The target is peptidase inhibitor I78 from Sphingomonas.

Target sequence: MRSPFALALLALSACTAVPAESVERSGGECRSEGLGRYVGQAGTEANGAAILRDSGAKTLRWIAQGSVVTMEFSSERVNVKLDAQNRIEAVTCG

Starting nanobody, numbered sequentially along the chain: QVQLVETGGGLVQAGGSLRLSCAASGNNFRYFEMGWYRQAPGKQRELVAAISRGGSTEYADSVQGRFTISRDNAKNAVYLQMNSLTPEDTAVYFCNAIASHIDFPGELKLYWGQGTQVTVSS

Here is the predicted structure of the unmutated complex.
Amino acid sequence: MRSPFALALLALSACTAVPAESVERSGGECRSEGLGRYVGQAGTEANGAAILRDSGAKTLRWIAQGSVVTMEFSSERVNVKLDAQNRIEAVTCG
Amino acid sequence: QVQLVETGGGLVQAGGSLRLSCAASGNNFRYFEMGWYRQAPGKQRELVAAISRGGSTEYADSVQGRFTISRDNAKNAVYLQMNSLTPEDTAVYFCNAIASHIDFPGELKLYWGQGTQVTVSS
Repeated sequence: MRSPFALALLALSACTAVPAESVERSGGECRSEGLGRYVGQAGTEANGAAILRDSGAKTLRWIAQGSVVTMEFSSERVNVKLDAQNRIEAVTCG
Repeated sequence: QVQLVETGGGLVQAGGSLRLSCAASGNNFRYFEMGWYRQAPGKQRELVAAISRGGSTEYADSVQGRFTISRDNAKNAVYLQMNSLTPEDTAVYFCNAIASHIDFPGELKLYWGQGTQVTVSS
């Protein structure tokens, strides 16, 4: 009544705003749960975007077959390794 | 830095329509992969629609035929036209942008807006 459904004007919200909760919590730390489902799929921009968002990471690095990448570890990065046919071979945090 | 601001959310009756807008800062908008995601309470964030920098579009099965994503590179904006809304569409809608990382070639960087609430009443 009072404005339970209008209460959350901006972040509003039914029971409690969850405005960008996932985005906020994403201090950007990569999580790999469930990302194996992309293995075997094409290394497209759409799949890269989906992987990046699902991982919670701040950045995604493509690793083409045979390429050399820096050795530093980043807990806020997801790596997508591609095979010779540009298909996703592995998805790992680091 | 990319900042994204969503507008157009609100309360609407079932069967109604809303148009969401997302304004992006900066001059590099035409190179971004843009998208709309939504998150209902207690559920995981899910893709609603995406549009590539070349204009190719993708939709979740649940919104195909009802929602249309579009972009206007001159205005640095992406839009989501939502028709035939049902209570199942109630969620916070987030604009996102994915762009090449300026400092680390070969990487993509993700930006999210703060979200706008859409509430569909029966």

All structures and outcomes here are computed predictions, and none has been confirmed by experiment.

In the binder's CDR3, Leu108 lies against the target's strand residue Leu60 and shares a backbone hydrogen bond with it. With tyrosine in place of Leu108, how would the binder fare relative to the starting design, our first baseline?

Prediction: Likely worse, so the baseline stays. The variant has no reliable modelled pose, which leaves the cause open; tyrosine's shape or its hydroxyl may suit this spot poorly.

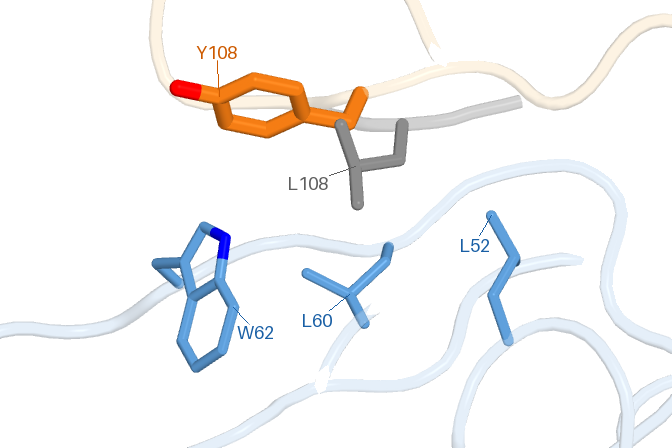
Tyrosine in place of Leu108 near the target's Leu52, Leu60 and Trp62, with the old side chain gray, the new one orange and target residues blue. Throughout, dashed lines are the polar contacts of just the one model drawn; a bond that most other predictions lack is treated as absent in the text.

Next along CDR3, Lys109 rests on the target's Thr59. Is the variant with isoleucine in place of Lys109 a poorer binder than the baseline?

Prediction: No, it is a better one, and it becomes the baseline. Ile109 keeps the Thr59 contact, and the binder's framework Tyr37 gains a hydrogen bond to the target's Asp54. Isoleucine favors an extended backbone and offers a sizeable nonpolar surface, a combination that may suit pairing with a target strand.

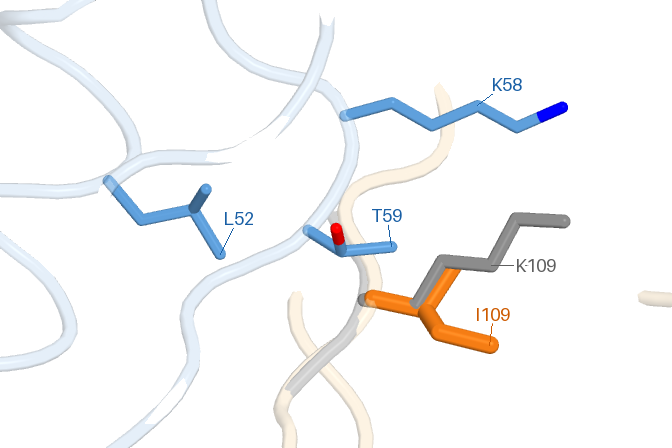
Isoleucine in place of Lys109, with the target's Leu52, Lys58 and Thr59.

Leu110, also in CDR3, touches Leu52 and Arg53 on the target's helix, and its backbone hydrogen-bonds to the target's Lys58. If we introduce phenylalanine in place of Leu110, should we expect the binder to improve?

Prediction: No, expect a steep decline. No dependable pose emerges. A rigid ring may be too bulky for the space beside the helix.

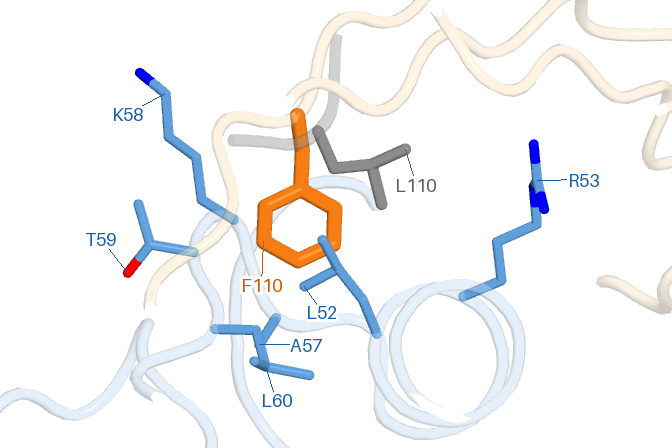
Phenylalanine in place of Leu110, overlaid on the earlier pose, with the target's Leu52, Arg53 and Ala57 through Leu60.

The binder has its own Arg53, in CDR2, which forms a salt bridge with the target's helical Glu45. Would isoleucine in place of Arg53 make the binder better?

Prediction: Probably not; it looks much worse, and the model cannot place it with confidence. Isoleucine gives up the salt bridge and offers no polar group to the acid instead, which may explain the loss.

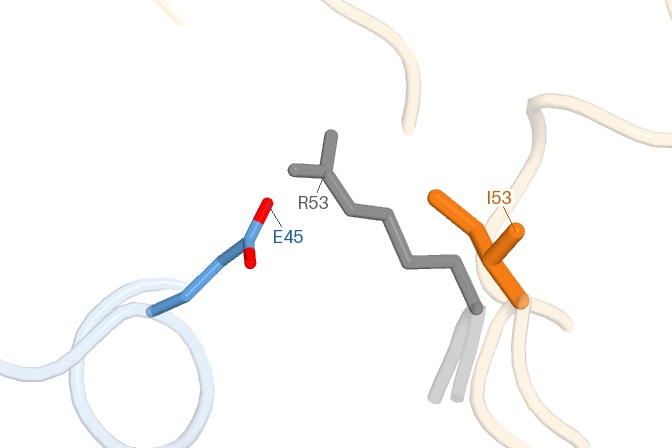
Isoleucine in place of the binder's Arg53, with the target's Glu45.

Gly35, in the binder's CDR1, has no consistent contact with the target. Were the binder to carry serine in place of Gly35, how would it compare with the baseline?

Prediction: Likely worse, again without a trustworthy pose. Contacts do not explain this, though even a small side chain could crowd its neighbors.

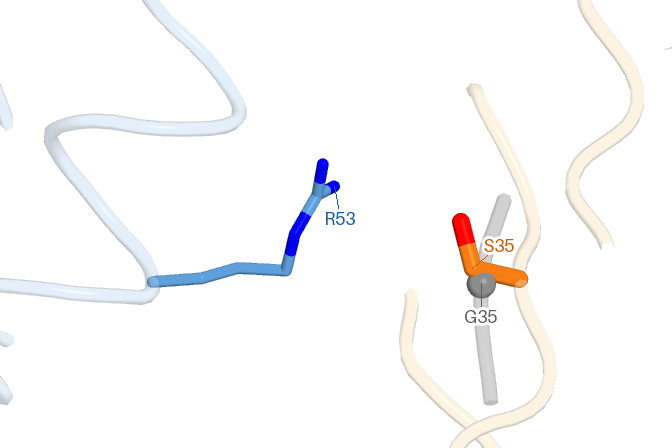
Serine in place of Gly35, with the target's Arg53.

The baseline still has Leu108, resting on the target's Leu60 and paired with its backbone. Does tryptophan in place of Leu108 give a poorer binder?

Prediction: No, it gives a better one, and the mutation is carried forward. The binder shifts and its Tyr37 loses the bond to the target's Asp54. Trp108, however, keeps both links to Leu60 and also reaches the target's Glu45, Gly48, Ala49 and Trp62. The broad indole seems to bridge helix and strand, helped by the room that small Gly48 and Ala49 leave. Given the tyrosine result, an aromatic ring alone is apparently not enough.

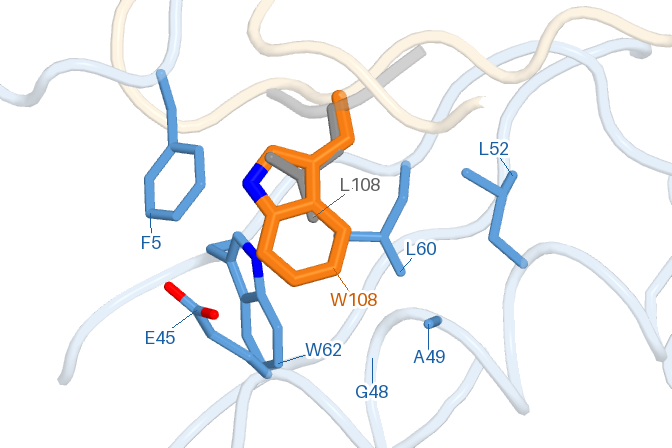
Tryptophan in place of Leu108, with target residues including Glu45, Gly48, Ala49, Leu60 and Trp62.

Phe32, in the binder's CDR1, makes no lasting contact with the target. With histidine in place of Phe32, should we expect an improvement?

Prediction: Yes, a large one, and this is the new baseline. The pose shifts, and His32 both lies against the target's Glu45 and hydrogen-bonds to it. The binder's Glu33 leaves its unfavorable spot near that acid and settles on the target's Ala49, while the binder's Asn96 stops packing against the target's Arg53. Histidine can donate a hydrogen bond where phenylalanine cannot, and the relief of charge repulsion probably adds to the gain.

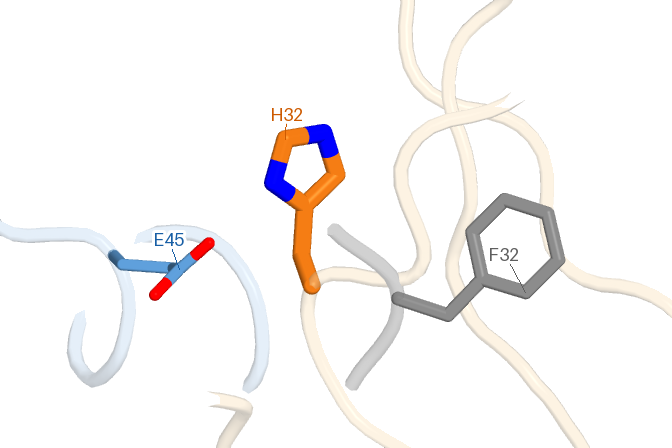
Histidine in place of Phe32, with the target's Glu45.

Ser52, in the binder's CDR2, has no regular partner on the target. Would leucine in place of Ser52 make the binder better?

Prediction: Probably, yes, and it joins the baseline. The new leucine reaches Ala46 on the target's helix, although the binder's Tyr37 no longer leans on the target's Arg53. A longer, nonpolar side chain plausibly covers an alanine surface that serine leaves exposed.

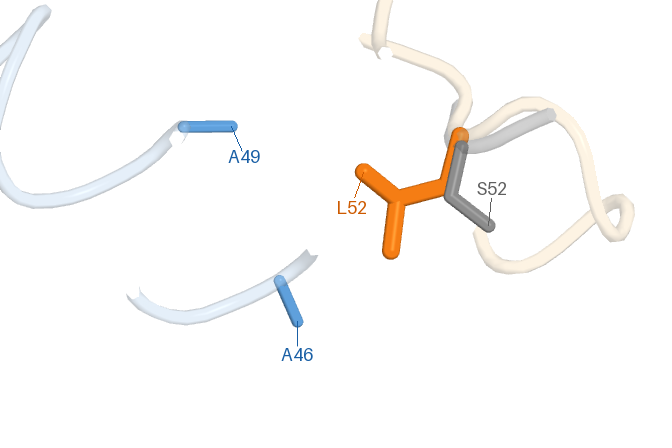
Leucine in place of the binder's Ser52, with the target's Ala46 and Ala49.

The binder's Ile109 sits against the target's Thr59. How would valine in place of Ile109 fare relative to the baseline?

Prediction: Likely worse. Val109 still touches Thr59, so the contacts show no clear cause. Valine has the same branching but one carbon fewer, and may bury less surface.

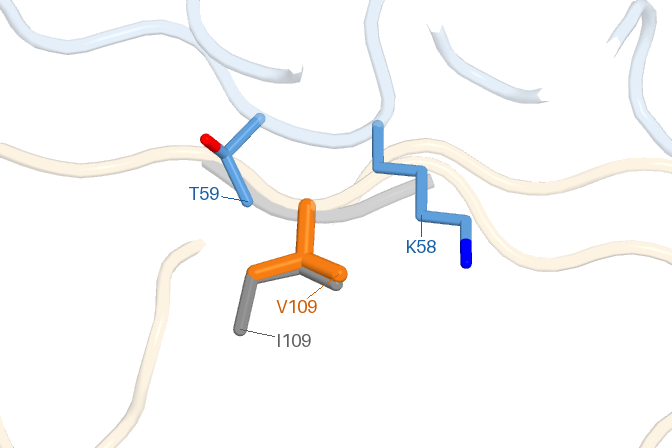
Valine in place of Ile109, with the target's Lys58 and Thr59.

In CDR1, Glu33 rests on the target's Ala49 and forms a salt bridge with the target's Arg53. Is the variant with aspartate in place of Glu33 a poorer binder?

Prediction: Yes, a far poorer one. The pose changes, and Asp33 ends up against the target's Glu45, acid beside acid. The binder's His32 loses its hold on Glu45, and the binder's Glu58 loses its own salt bridge to the target's Arg53. New contacts from the binder's Tyr37, Arg45 and Asn96 do not compensate. Aspartate appears too short to carry the charge to the arginine.

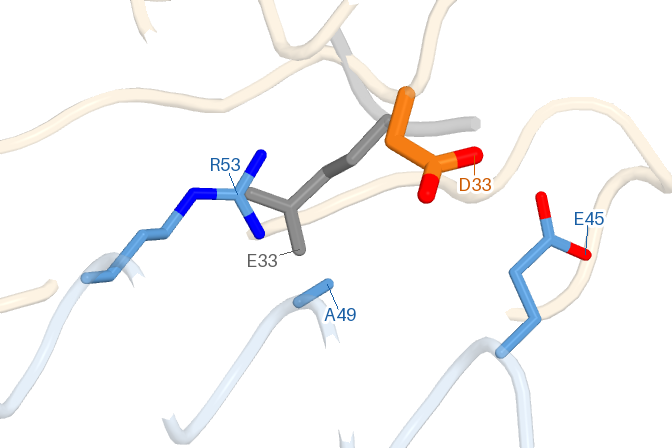
Aspartate in place of Glu33, with the target's Glu45, Ala49 and Arg53.

The binder's His32 touches the target's Glu45 and hydrogen-bonds to it. If we introduce aspartate in place of His32, should the binder improve?

Prediction: No, expect a large decline. The hydrogen bond disappears and Asp32 puts a negative charge near Glu45, so attraction probably turns into repulsion. The binder's Tyr37 regains contact with the target's Arg53, to little avail.

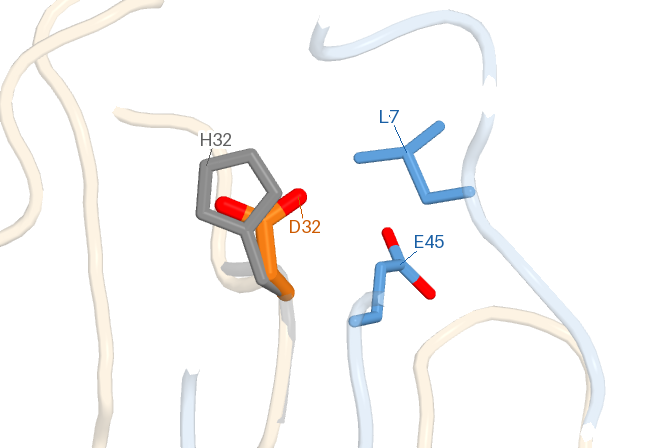
Aspartate in place of His32, with the target's Leu7 and Glu45.

Back in CDR3, Ile109 lies on the target's Thr59. Would threonine in place of Ile109 make the binder better?

Prediction: Probably not; it looks much worse. Thr109 touches the target's Lys58 and Thr59, but the binder moves. Its Tyr37 and Glu107 pick up contacts, while His32 leaves the target's Glu45 and Glu33 leaves the target's Ala49. Isoleucine, valine and threonine all branch near the backbone, so their order suggests that nonpolar bulk matters here as well.

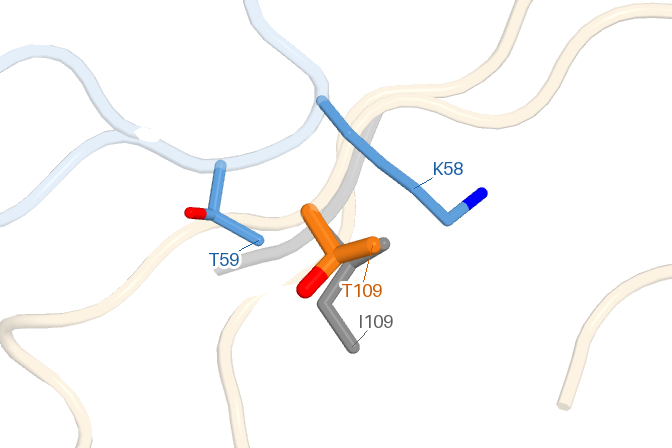
Threonine in place of Ile109, with the target's Lys58 and Thr59.

Pro105, in CDR3, only grazes the target's Trp62. Were the binder to carry alanine in place of Pro105, how would it fare against the baseline?

Prediction: Likely far worse. The pose shifts and Ala105 has no consistent target contact. So faint a contact hardly accounts for the drop; proline's ring may instead hold the loop in shape just before it pairs with the target strand.

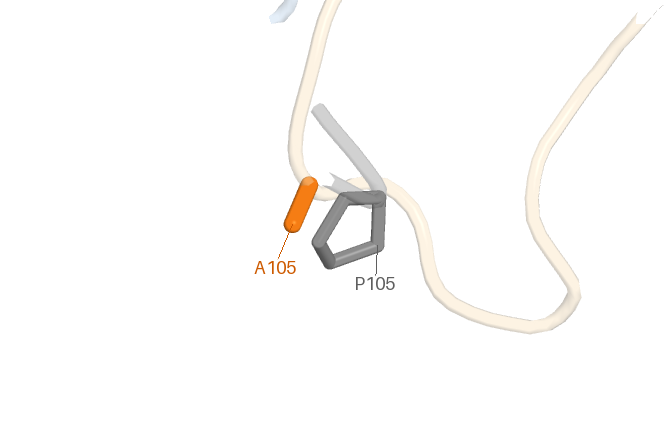
Alanine in place of Pro105, with no target residue close enough to be drawn.

Arg30, in the binder's CDR1, does not steadily touch the target. Does lysine in place of Arg30 give a poorer binder?

Prediction: Yes, a much poorer one, even though the charge is conserved. Lys30 makes no steady contact either, but the pose changes: His32 loses the target's Glu45, and Glu33 moves off the target's Ala49 toward that acid. The binder's Tyr37 and Ile98 now touch the target's Arg53. Nothing at position 30 itself explains this, although arginine might support the shape of CDR1.

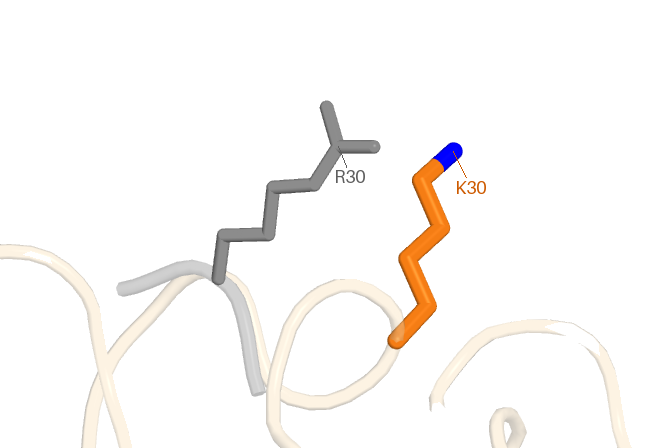
Lysine in place of Arg30, with no target residue near enough to show.

In the present baseline, the binder's Arg53 only brushes the target's Glu45. With asparagine in place of Arg53, should we expect an improvement?

Prediction: No, expect no meaningful change, and the baseline keeps arginine. Asn53 brushes Glu45 just as lightly. The earlier isoleucine step removed a salt bridge, whereas His32 now engages Glu45, so arginine may have become dispensable. Asparagine is also polar, and these two steps cannot separate the explanations.

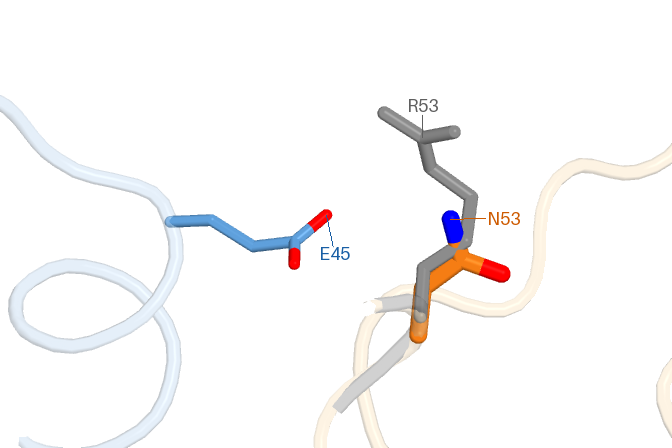
Asparagine in place of the binder's Arg53, with the target's Glu45.

The binder's Leu110 now rests on the target's Leu52 and keeps its backbone bond to the target's Lys58. Would glycine in place of Leu110 make the binder better?

Prediction: Probably not; it looks unchanged, and leucine stays. Gly110 gives up the Leu52 contact but retains the backbone bond. Together with the phenylalanine step, this suggests that the position works mainly through its backbone and tolerates lost bulk better than added bulk.

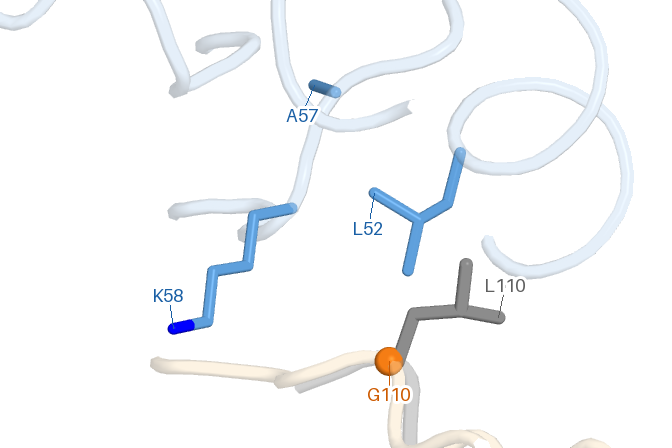
Glycine in place of Leu110, with the target's Leu52, Ala57 and Lys58.

Gly106, in CDR3, forms a backbone hydrogen bond with the target's Trp62. How would the binder fare with asparagine in place of Gly106?

Prediction: Likely on par with the baseline, which keeps glycine. Asn106 preserves the bond and also lies against Trp62, with no evident benefit from the added contact.

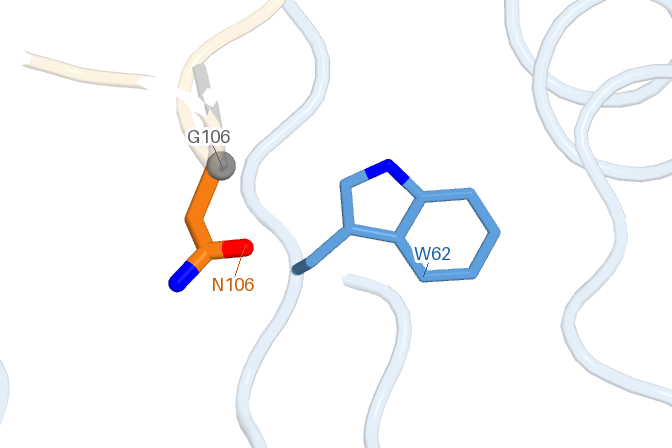
Asparagine in place of Gly106, with the target's Trp62.

Gly106 therefore still pairs with the backbone of the target's Trp62. Is the variant with alanine in place of Gly106 a poorer binder?

Prediction: Yes, by a wide margin. The backbone bond survives, but the binder shifts. Its Tyr37 and Glu107 gain contacts, while His32 loses the target's Glu45 and Glu33 trades the target's Ala49 for a place near that acid. Size is an unlikely cause, since asparagine is tolerated. Glycine and asparagine both adopt backbone angles that alanine finds costly, and the loop may need such a turn.

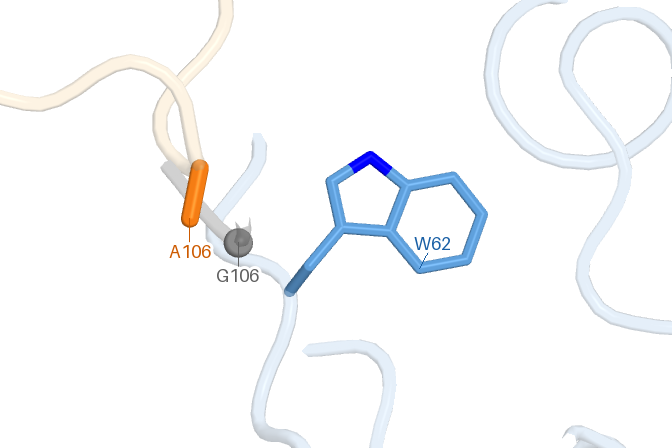
Alanine in place of Gly106, with the target's Trp62.

In CDR1, His32 lies on the target's Glu45 and shares a hydrogen bond with it. If we introduce asparagine in place of His32, should we expect the binder to improve?

Prediction: No, expect a sharp decline. In the altered pose Asn32 hardly reaches Glu45, while the binder's Leu52 meets that acid and Tyr37 touches the target's Arg53. Asparagine is neutral and can donate hydrogen bonds, so histidine's advantage probably also involves its reach and flat ring.

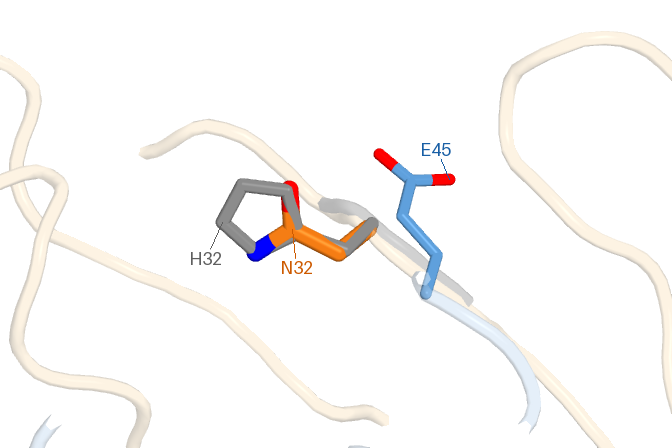
Asparagine in place of His32, with the target's Glu45.

The best design overall carries histidine in place of Phe32, leucine in place of Ser52, tryptophan in place of Leu108 and isoleucine in place of Lys109. It is predicted to bind far better than the starting nanobody, and its interface is modelled with confidence.

Final sequence: QVQLVETGGGLVQAGGSLRLSCAASGNNFRYHEMGWYRQAPGKQRELVAAILRGGSTEYADSVQGRFTISRDNAKNAVYLQMNSLTPEDTAVYFCNAIASHIDFPGEWILYWGQGTQVTVSS

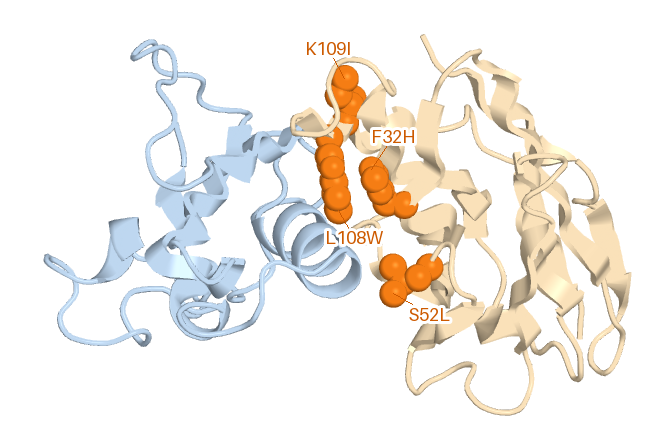
The whole final complex, with the target pale blue, the binder pale orange and the side chains that differ from the start as orange spheres.

The predictions favor a binder that grips the target's strand and neighboring helix together. Along the strand and the loop leading into it, binder positions 106, 108 and 110 make backbone hydrogen bonds to Trp62, Leu60 and Lys58. Tryptophan at 108 spans the gap to the helix, and isoleucine at 109 covers the target's Thr59. Proline is preferred at 105, glycine or asparagine serves at 106, and leucine or glycine at 110.

On the helix, the predictions favor histidine at binder position 32 for the target's Glu45, and glutamate at 33, which joins the binder's Glu58 in pairing with the target's Arg53. The binder's nonpolar Leu52 and Ile98 cover the target's Ala46, Ala49 and Leu52.

They disfavor acids near the target's Glu45, asparagine at binder position 32, alanine at 105 or 106, tyrosine at 108, valine or threonine at 109 and phenylalanine at 110. Isoleucine at 53 is disfavored at least while the binder's arginine there forms a salt bridge. The binder's Arg30 and Gly35 are best left alone, since even modest changes to them are predicted to weaken binding despite their lack of steady contact with the target.